User: The target is a response regulatory domain-containing protein from Thermaceae.

Target sequence: MPRILVIDDDPGVVNFLRRGLSLEGFEVWTATEGLAGLEVFEQVEPHLVILDRRLVGMGGLEVLERLRAAHPQVPVVLLSGSDPKPGEQVNPDVTYLVKPVNFDILISTIRSLLQGRGSNAT

Starting nanobody, numbered sequentially along the chain: QVQLVESGGGLVQAGGSLRLSCAASRSEFPFYFMGWYRQAPGKQRELVADIFRSGAPEYADSVKGRFTIARDNAKNTAYLQMNSLKPEDTAVYYCNAFSFAGGRPSLWGQGTQVTVSS

Structure prediction before any mutation:
Amino acid sequence: MPRILVIDDDPGVVNFLRRGLSLEGFEVWTATEGLAGLEVFEQVEPHLVILDRRLVGMGGLEVLERLRAAHPQVPVVLLSGSDPKPGEQVNPDVTYLVKPVNFDILISTIRSLLQGRGSNAT
Amino acid sequence: QVQLVESGGGLVQAGGSLRLSCAASRSEFPFYFMGWYRQAPGKQRELVADIFRSGAPEYADSVKGRFTIARDNAKNTAYLQMNSLKPEDTAVYYCNAFSFAGGRPSLWGQGTQVTVSS
């Protein structure tokens, strides 16, 4: 069962994603702060991370940087309120989704990323 | 812009009942997920109950058997029936709704005060 870590400081978002992704066949772990999220990552070893760009304290981009330094192969879906700015570095192993994100699109994105890491597309 | 409007709060004696309502300020596609949270002074906002559009509810352990969440998809409204109220239930109750339409994945209401006197 694929393990998903959700890092977002909005308790409504993490609760929705926990419940919604669990019904879709994922095991879901949540954190509402960047540092706590990194700790959960080391304990759980998730197959994919859903990460809000804006977090209280350690921001989402700093979390992403630390994840990439230690675990460069784990897919990350970065949720943002806007498109990446011109000149902003786009990491090819990071999928950027602009809020609001349709839940069906999020699910298909997650499944594509998990399958793309382990199999050829057909 | 869509706003969530909570209603039904107030002052009630312990053992009493209240019914909270949460509705969108204008017509919207029925929210995929709605929930009630509460925040007492000096405490973090905590989940009370949530419900999918399909009607599958979840409850915090502290309210199980006393509170019931329901929704009316035609009116895009969530309700929280609160029975056997305790002073510990005193808090501001917030409605939350999750929709991928209308500009934000998560909407919060401004809250309604529930005060349970002993």

Reply: All structures and binding effects described here are computed, and none is measured.

User: What happens when the binder takes D50V and F100W together?

Reply: Predicted binding is much weaker, so the starting design remains the current lead. The binder's Asp50 hydrogen-bonds to target Asn15 and forms a salt bridge with Arg19, neither of which valine can do. Its Phe100 rests against target Phe16 and Val101 through Phe103, where tryptophan needs more room. The variant has no reliable placement, and the replacements cannot be judged separately.

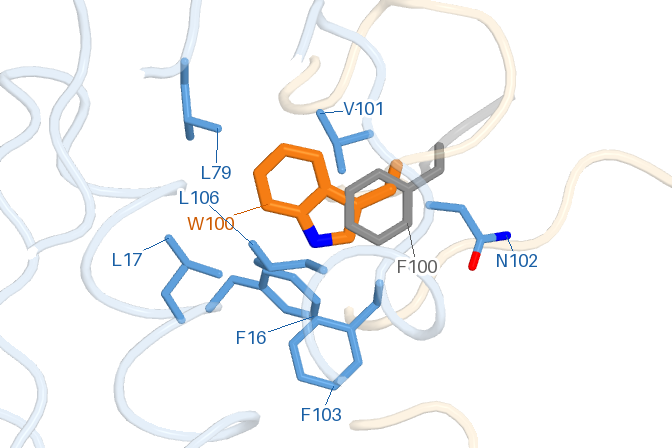
F100W on the earlier pose near target Phe16 and Phe103, with the old side chain gray, the new one orange and target residues blue. These views use one predicted model apiece and draw its polar contacts as dashes; a bond that most other predictions lack is treated as absent in the text.

User: What about G102D in CDR3?

Reply: This design is a poorer predicted binder and is set aside. Neither residue keeps steady contact with the target, yet the binder's Asp50 loses its hydrogen bond to target Asn15, among other shifts. The loop may need glycine's flexibility, though the contacts do not establish that.

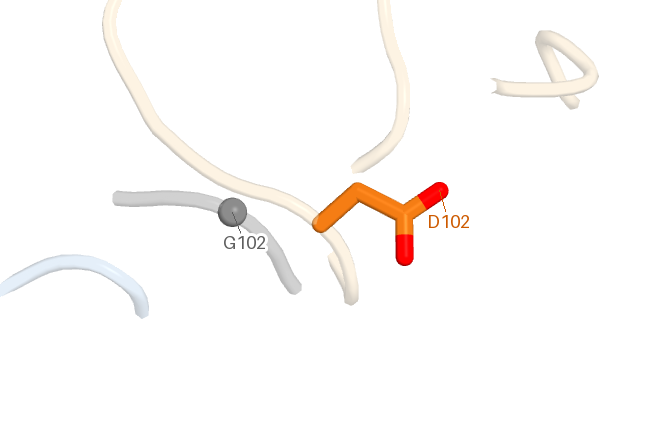
G102D, with no target residue near enough to draw.

User: And F33L in CDR1?

Reply: It is predicted to weaken binding greatly and is dropped. The binder's Phe33 lies against target Phe16 and Arg19, while the leucine design finds no dependable pose. Hydrophobicity alone seems insufficient here, and the shape of the phenyl ring probably matters.

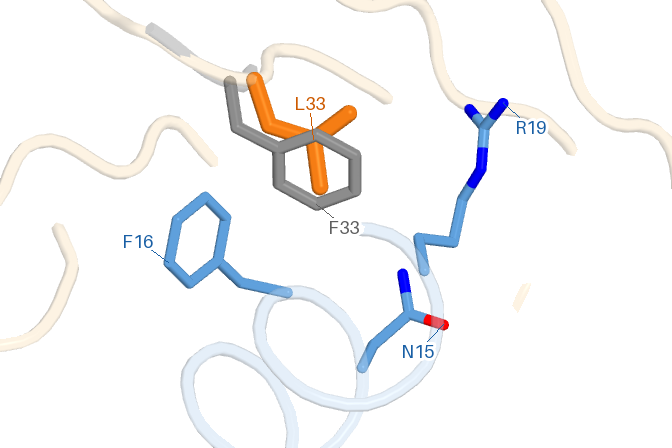
F33L beside target Asn15, Phe16 and Arg19.

User: How does F52E with P105E fare?

Reply: Predicted binding is far weaker, leaving the current lead in place. In CDR2, Phe52 covers target Arg19 and Leu23, and in CDR3, Pro105 meets target Lys99 and Pro100. Both replacements put charge where there was nonpolar contact, but without a trustworthy pose their roles are unclear.

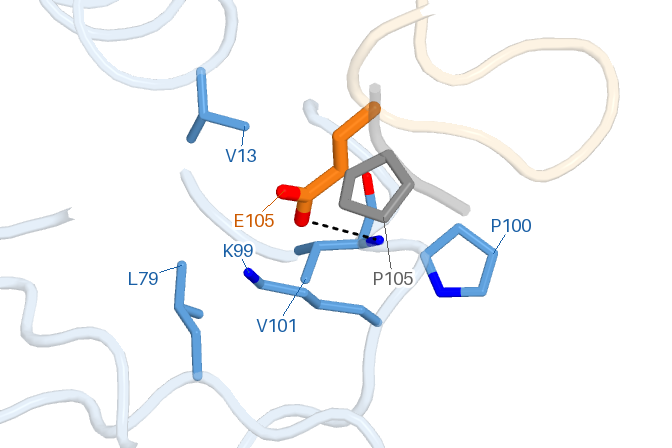
P105E near target Lys99, Pro100 and Val101.

User: What does F100R do?

Reply: It is predicted to strengthen binding, and this design becomes the current lead. Phenylalanine offered packing around target Phe16 and Val101 through Phe103. Arginine instead forms salt bridges with target Glu24 and Asp104, still leans on target Phe103, and adds a hydrogen bond between their backbones. A long, positive side chain appears to suit this acidic edge of the site.

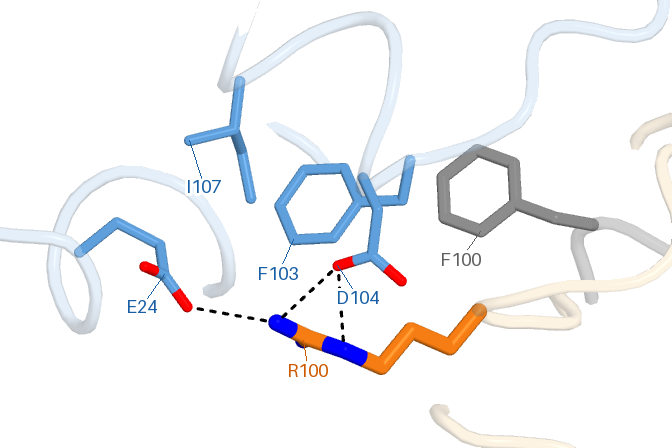
F100R on the new pose, with target Glu24, Phe103, Asp104 and Ile107.

User: Building on that, what about D50Y?

Reply: The design is a much poorer predicted binder and is discarded. It cannot be placed with confidence. Tyrosine is bulky and neutral, so it probably cannot reproduce the binder's Asp50 links to target Asn15 and Arg19.

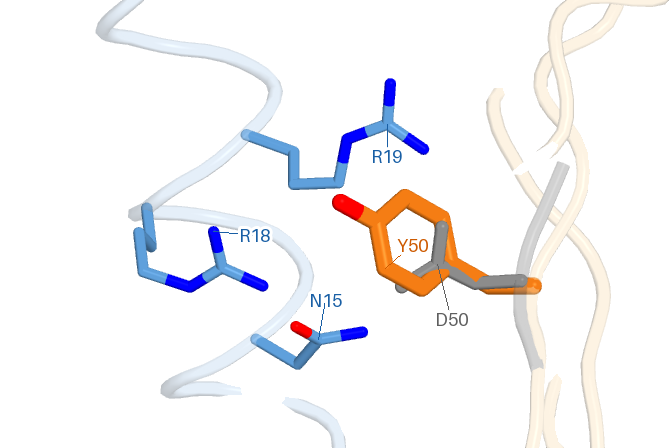
D50Y on the earlier pose, near target Asn15, Arg18 and Arg19.

User: And R100Y?

Reply: Predicted binding is weaker, so arginine stays. Tyrosine returns to the target residues that the original phenylalanine touched, giving up the salt bridges and the backbone hydrogen bond. This supports the inference that those polar links are worth more here than ring packing.

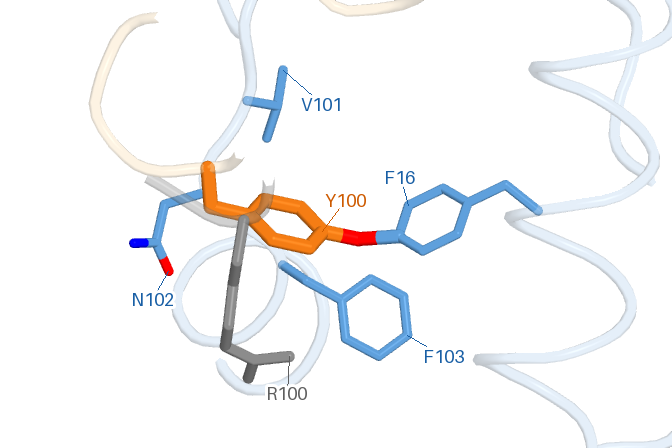
R100Y on the new pose, beside target Phe16, Val101, Asn102 and Phe103.

User: What comes of D50Q plus E58P?

Reply: The pair is predicted to diminish binding sharply and is not kept. The binder's Asp50 pairs with target Arg19, and its Glu58 with Arg18 and Arg19. Removing both charges plausibly leaves these arginines without partners, and proline may also strain CDR2, but no reliable pose emerges to check this.

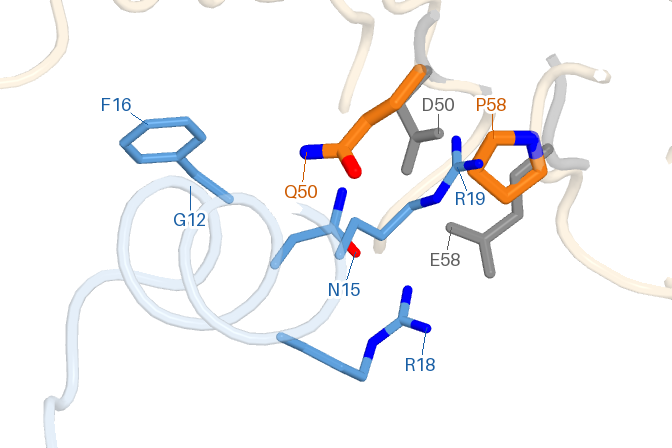
D50Q and E58P on the earlier pose, near target Asn15, Arg18 and Arg19.

User: How about R104T with P105E?

Reply: This is a better predicted binder, and both replacements enter the current lead. The binder's Arg104 only grazed target Pro100, whereas Thr104 settles against target Leu17 and Leu79. Glu105 touches target Pro100 less than proline did, and the binder's Arg100 loses its bridge to target Glu24. The new hydrophobic contact may explain the gain, though neither replacement is tested alone.

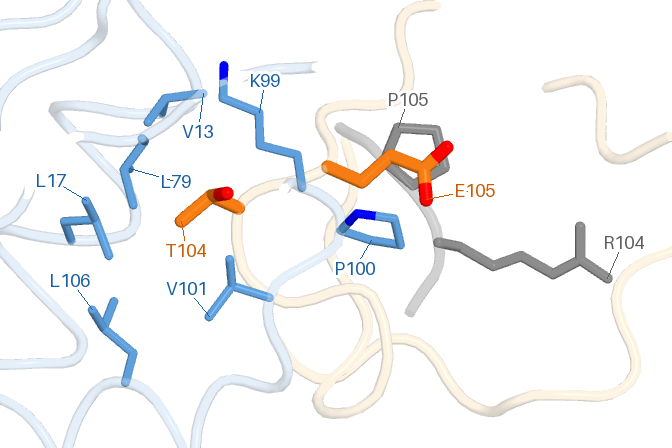
R104T and P105E on the new pose, near target Leu17, Leu79 and Pro100.

User: What if that design takes P57T, F98H, A101E and G103F?

Reply: Predicted binding is stronger, making this the current lead. Where glycine hardly reached the target, the binder's Phe103 nestles among target Val13, Phe16, Leu17, Val101, Asn102, Phe103 and Leu106, and forms a backbone hydrogen bond with Val101.

The binder's His98 keeps phenylalanine's contacts with target Gly12, Val13 and Phe16 and adds a hydrogen bond to the Gly12 backbone. Glu101 bonds backbone to backbone with target Asn102, which alanine merely brushed. Thr57, like proline, scarcely meets target Arg19. Nearby, the binder's Thr104 leaves target Leu17 and hydrogen-bonds to the Val101 backbone. Filling the hydrophobic patch is an attractive explanation, but the gain belongs to the set.

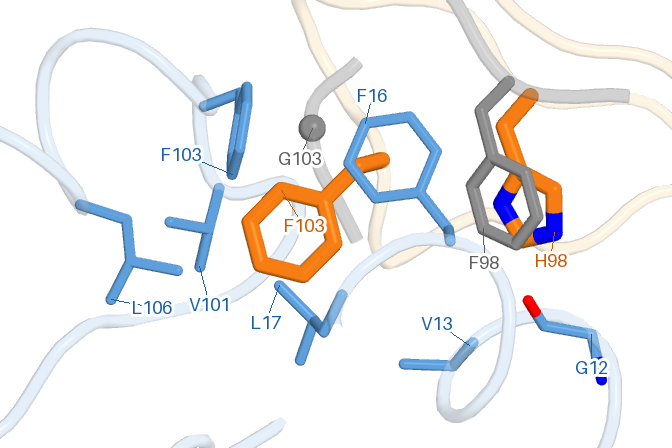
G103F and F98H among target Gly12, Val13, Phe16, Leu17 and Leu106.

User: What about D50I, F52Y, R100N and E105D?

Reply: They are predicted to weaken binding severely and are all dropped. The binder loses the charges that pair Asp50 with target Arg19 and Arg100 with target Asp104. It also gains a hydroxyl near target Leu23 and shortens the side chain beside target Pro100. With no credible pose, the cause remains unresolved.

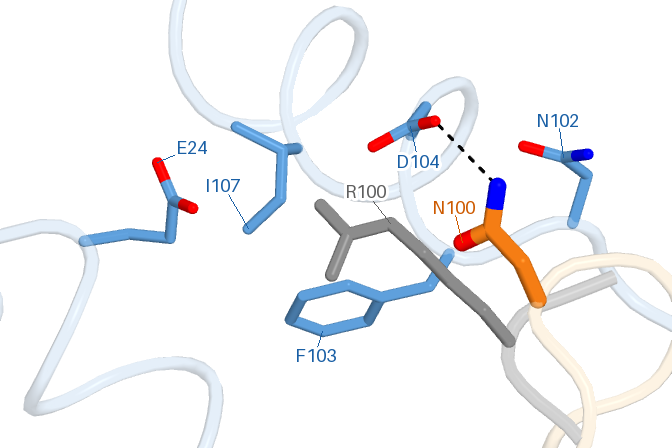
R100N near target Glu24, Phe103 and Asp104.

User: And F33I with R100I?

Reply: Predicted binding is much weaker, so the current lead holds. The binder's Ile33 keeps target Phe16 but loses the ring's contacts with Asn15 and Arg19. Ile100 preserves the packing and backbone bond with target Phe103 but cannot form the salt bridge to Asp104. Either loss could contribute.

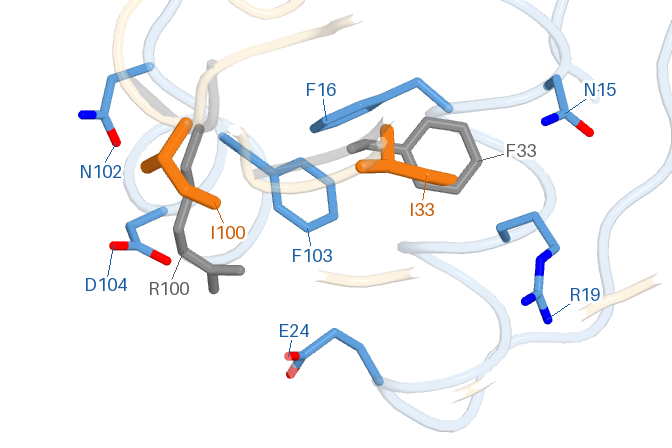
R100I and F33I with target Asn15, Phe16, Arg19, Phe103 and Asp104.

User: What does D50K do?

Reply: It makes a far poorer predicted binder, with no dependable placement, and is not adopted. Lysine would bring positive charge toward target Arg19, where aspartate forms a salt bridge. Like the other replacements at binder position 50, it suggests a need for a short, acidic side chain.

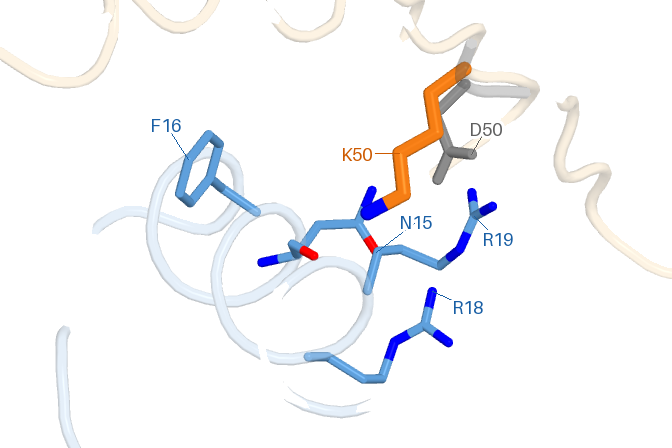
D50K on the earlier pose, near target Asn15, Arg18 and Arg19.

User: And S99T in CDR3?

Reply: Predicted binding is about the same, and the current lead keeps serine. Both residues only skim target Phe16. The backbone bond between binder Glu101 and target Asn102 disappears, apparently at little cost.

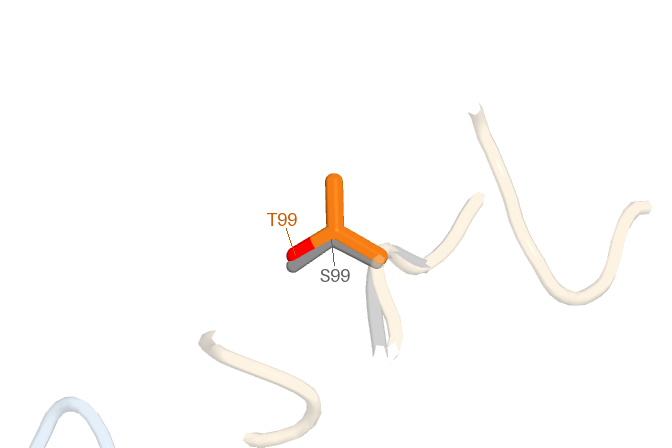
S99T, with no target residue within drawing range.

User: How do Y32L, F52L, H98N and E101S fare together?

Reply: They are predicted to diminish binding greatly, and none is carried forward. The binder's Leu32 still meets target Phe16, as tyrosine did, but Leu52 largely withdraws from Arg19 and Leu23. Asn98 loses target Gly12 and Val13, and Ser101 lacks the backbone bond to Asn102. Several contacts with target Asn15 also vanish, suggesting that the smaller side chains loosen the whole interface.

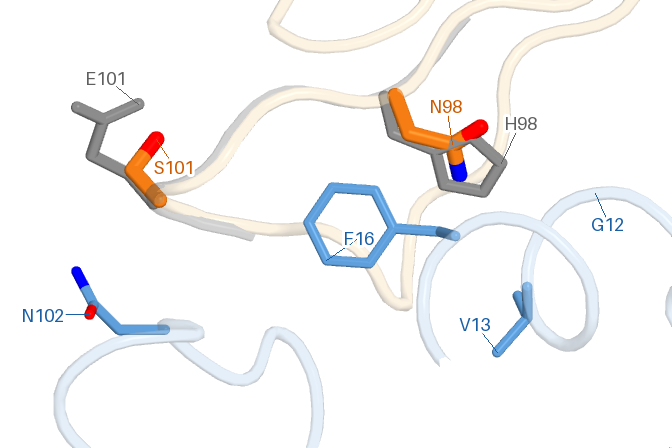
H98N and E101S with target Gly12, Val13, Phe16 and Asn102.

User: What about F33Y, H98V, S99A and E101K?

Reply: This design is a much poorer predicted binder and is set aside. The binder's Tyr33 and Val98 each retain only target Phe16, giving up Asn15 and Arg19, and Gly12 and Val13, respectively. Ala99 has no steady contact, and Lys101 loses the backbone bond to target Asn102. The binder's Asp50 also lets go of target Asn15, so the cost may be widely shared.

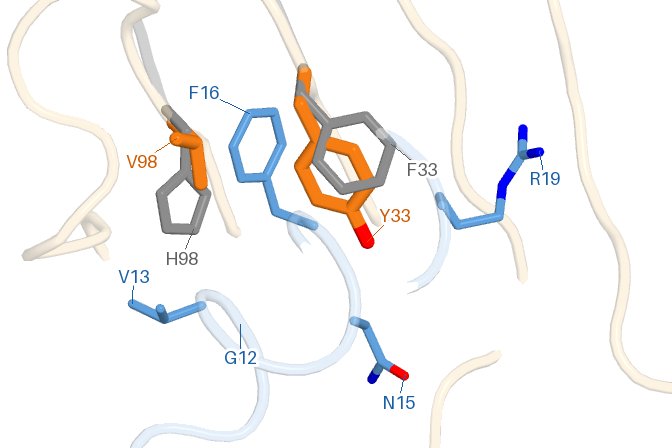
F33Y and H98V near target Gly12, Val13, Asn15, Phe16 and Arg19.

User: And F33Y, E101N, F103S and E105L?

Reply: Predicted binding is weaker, and the current lead stands. The binder's Tyr33 again loses target Asn15 and Arg19, while Leu105 has less contact with target Pro100 than glutamate had. Asn101 and Ser103 keep their backbone bonds and add hydrogen bonds to target Asn102 and Val101, respectively. However, serine no longer reaches target Val13, Leu17 or Leu106. The extra polar links apparently do not offset the lost packing.

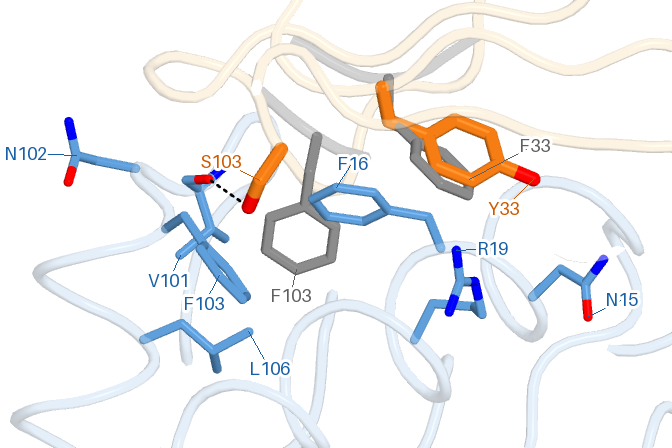
F103S and F33Y with target Asn15, Phe16, Arg19, Val101 and Leu106.

User: Which design is best overall, and what does this target want?

Reply: The best carries P57T, F98H, F100R, A101E, G103F, R104T and P105E. Its modelled interface is confident, and its predicted binding is far stronger than the starting design's.

Final sequence: QVQLVESGGGLVQAGGSLRLSCAASRSEFPFYFMGWYRQAPGKQRELVADIFRSGATEYADSVKGRFTIARDNAKNTAYLQMNSLKPEDTAVYYCNAHSREGFTESLWGQGTQVTVSS

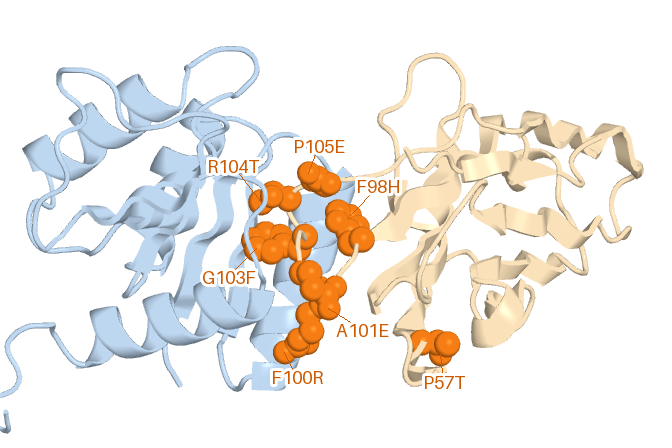
The final complex, with the target pale blue, the binder pale orange and side chains that differ from the start as orange spheres.

The predictions favor acidic binder residues facing target Arg18 and Arg19, namely Asp50 and Glu58, with phenylalanines at binder positions 33 and 52 against target Phe16, Arg19 and Leu23. Framework residues Tyr37, Leu47 and Trp108 support the stretch from target Pro11 to Asn15.

In CDR3, they favor a positive Arg100 reaching target Asp104. With less certainty, since these replacements arrive in groups, they also favor a ring at binder position 103 for the hydrophobic patch, histidine at 98 by target Gly12, and threonine at 104 by the target Val101 backbone.

They argue against replacing the binder's Asp50 or Phe33, returning to an aromatic residue at its position 100, or putting aspartate in place of its Gly102, even though that glycine makes no steady contact.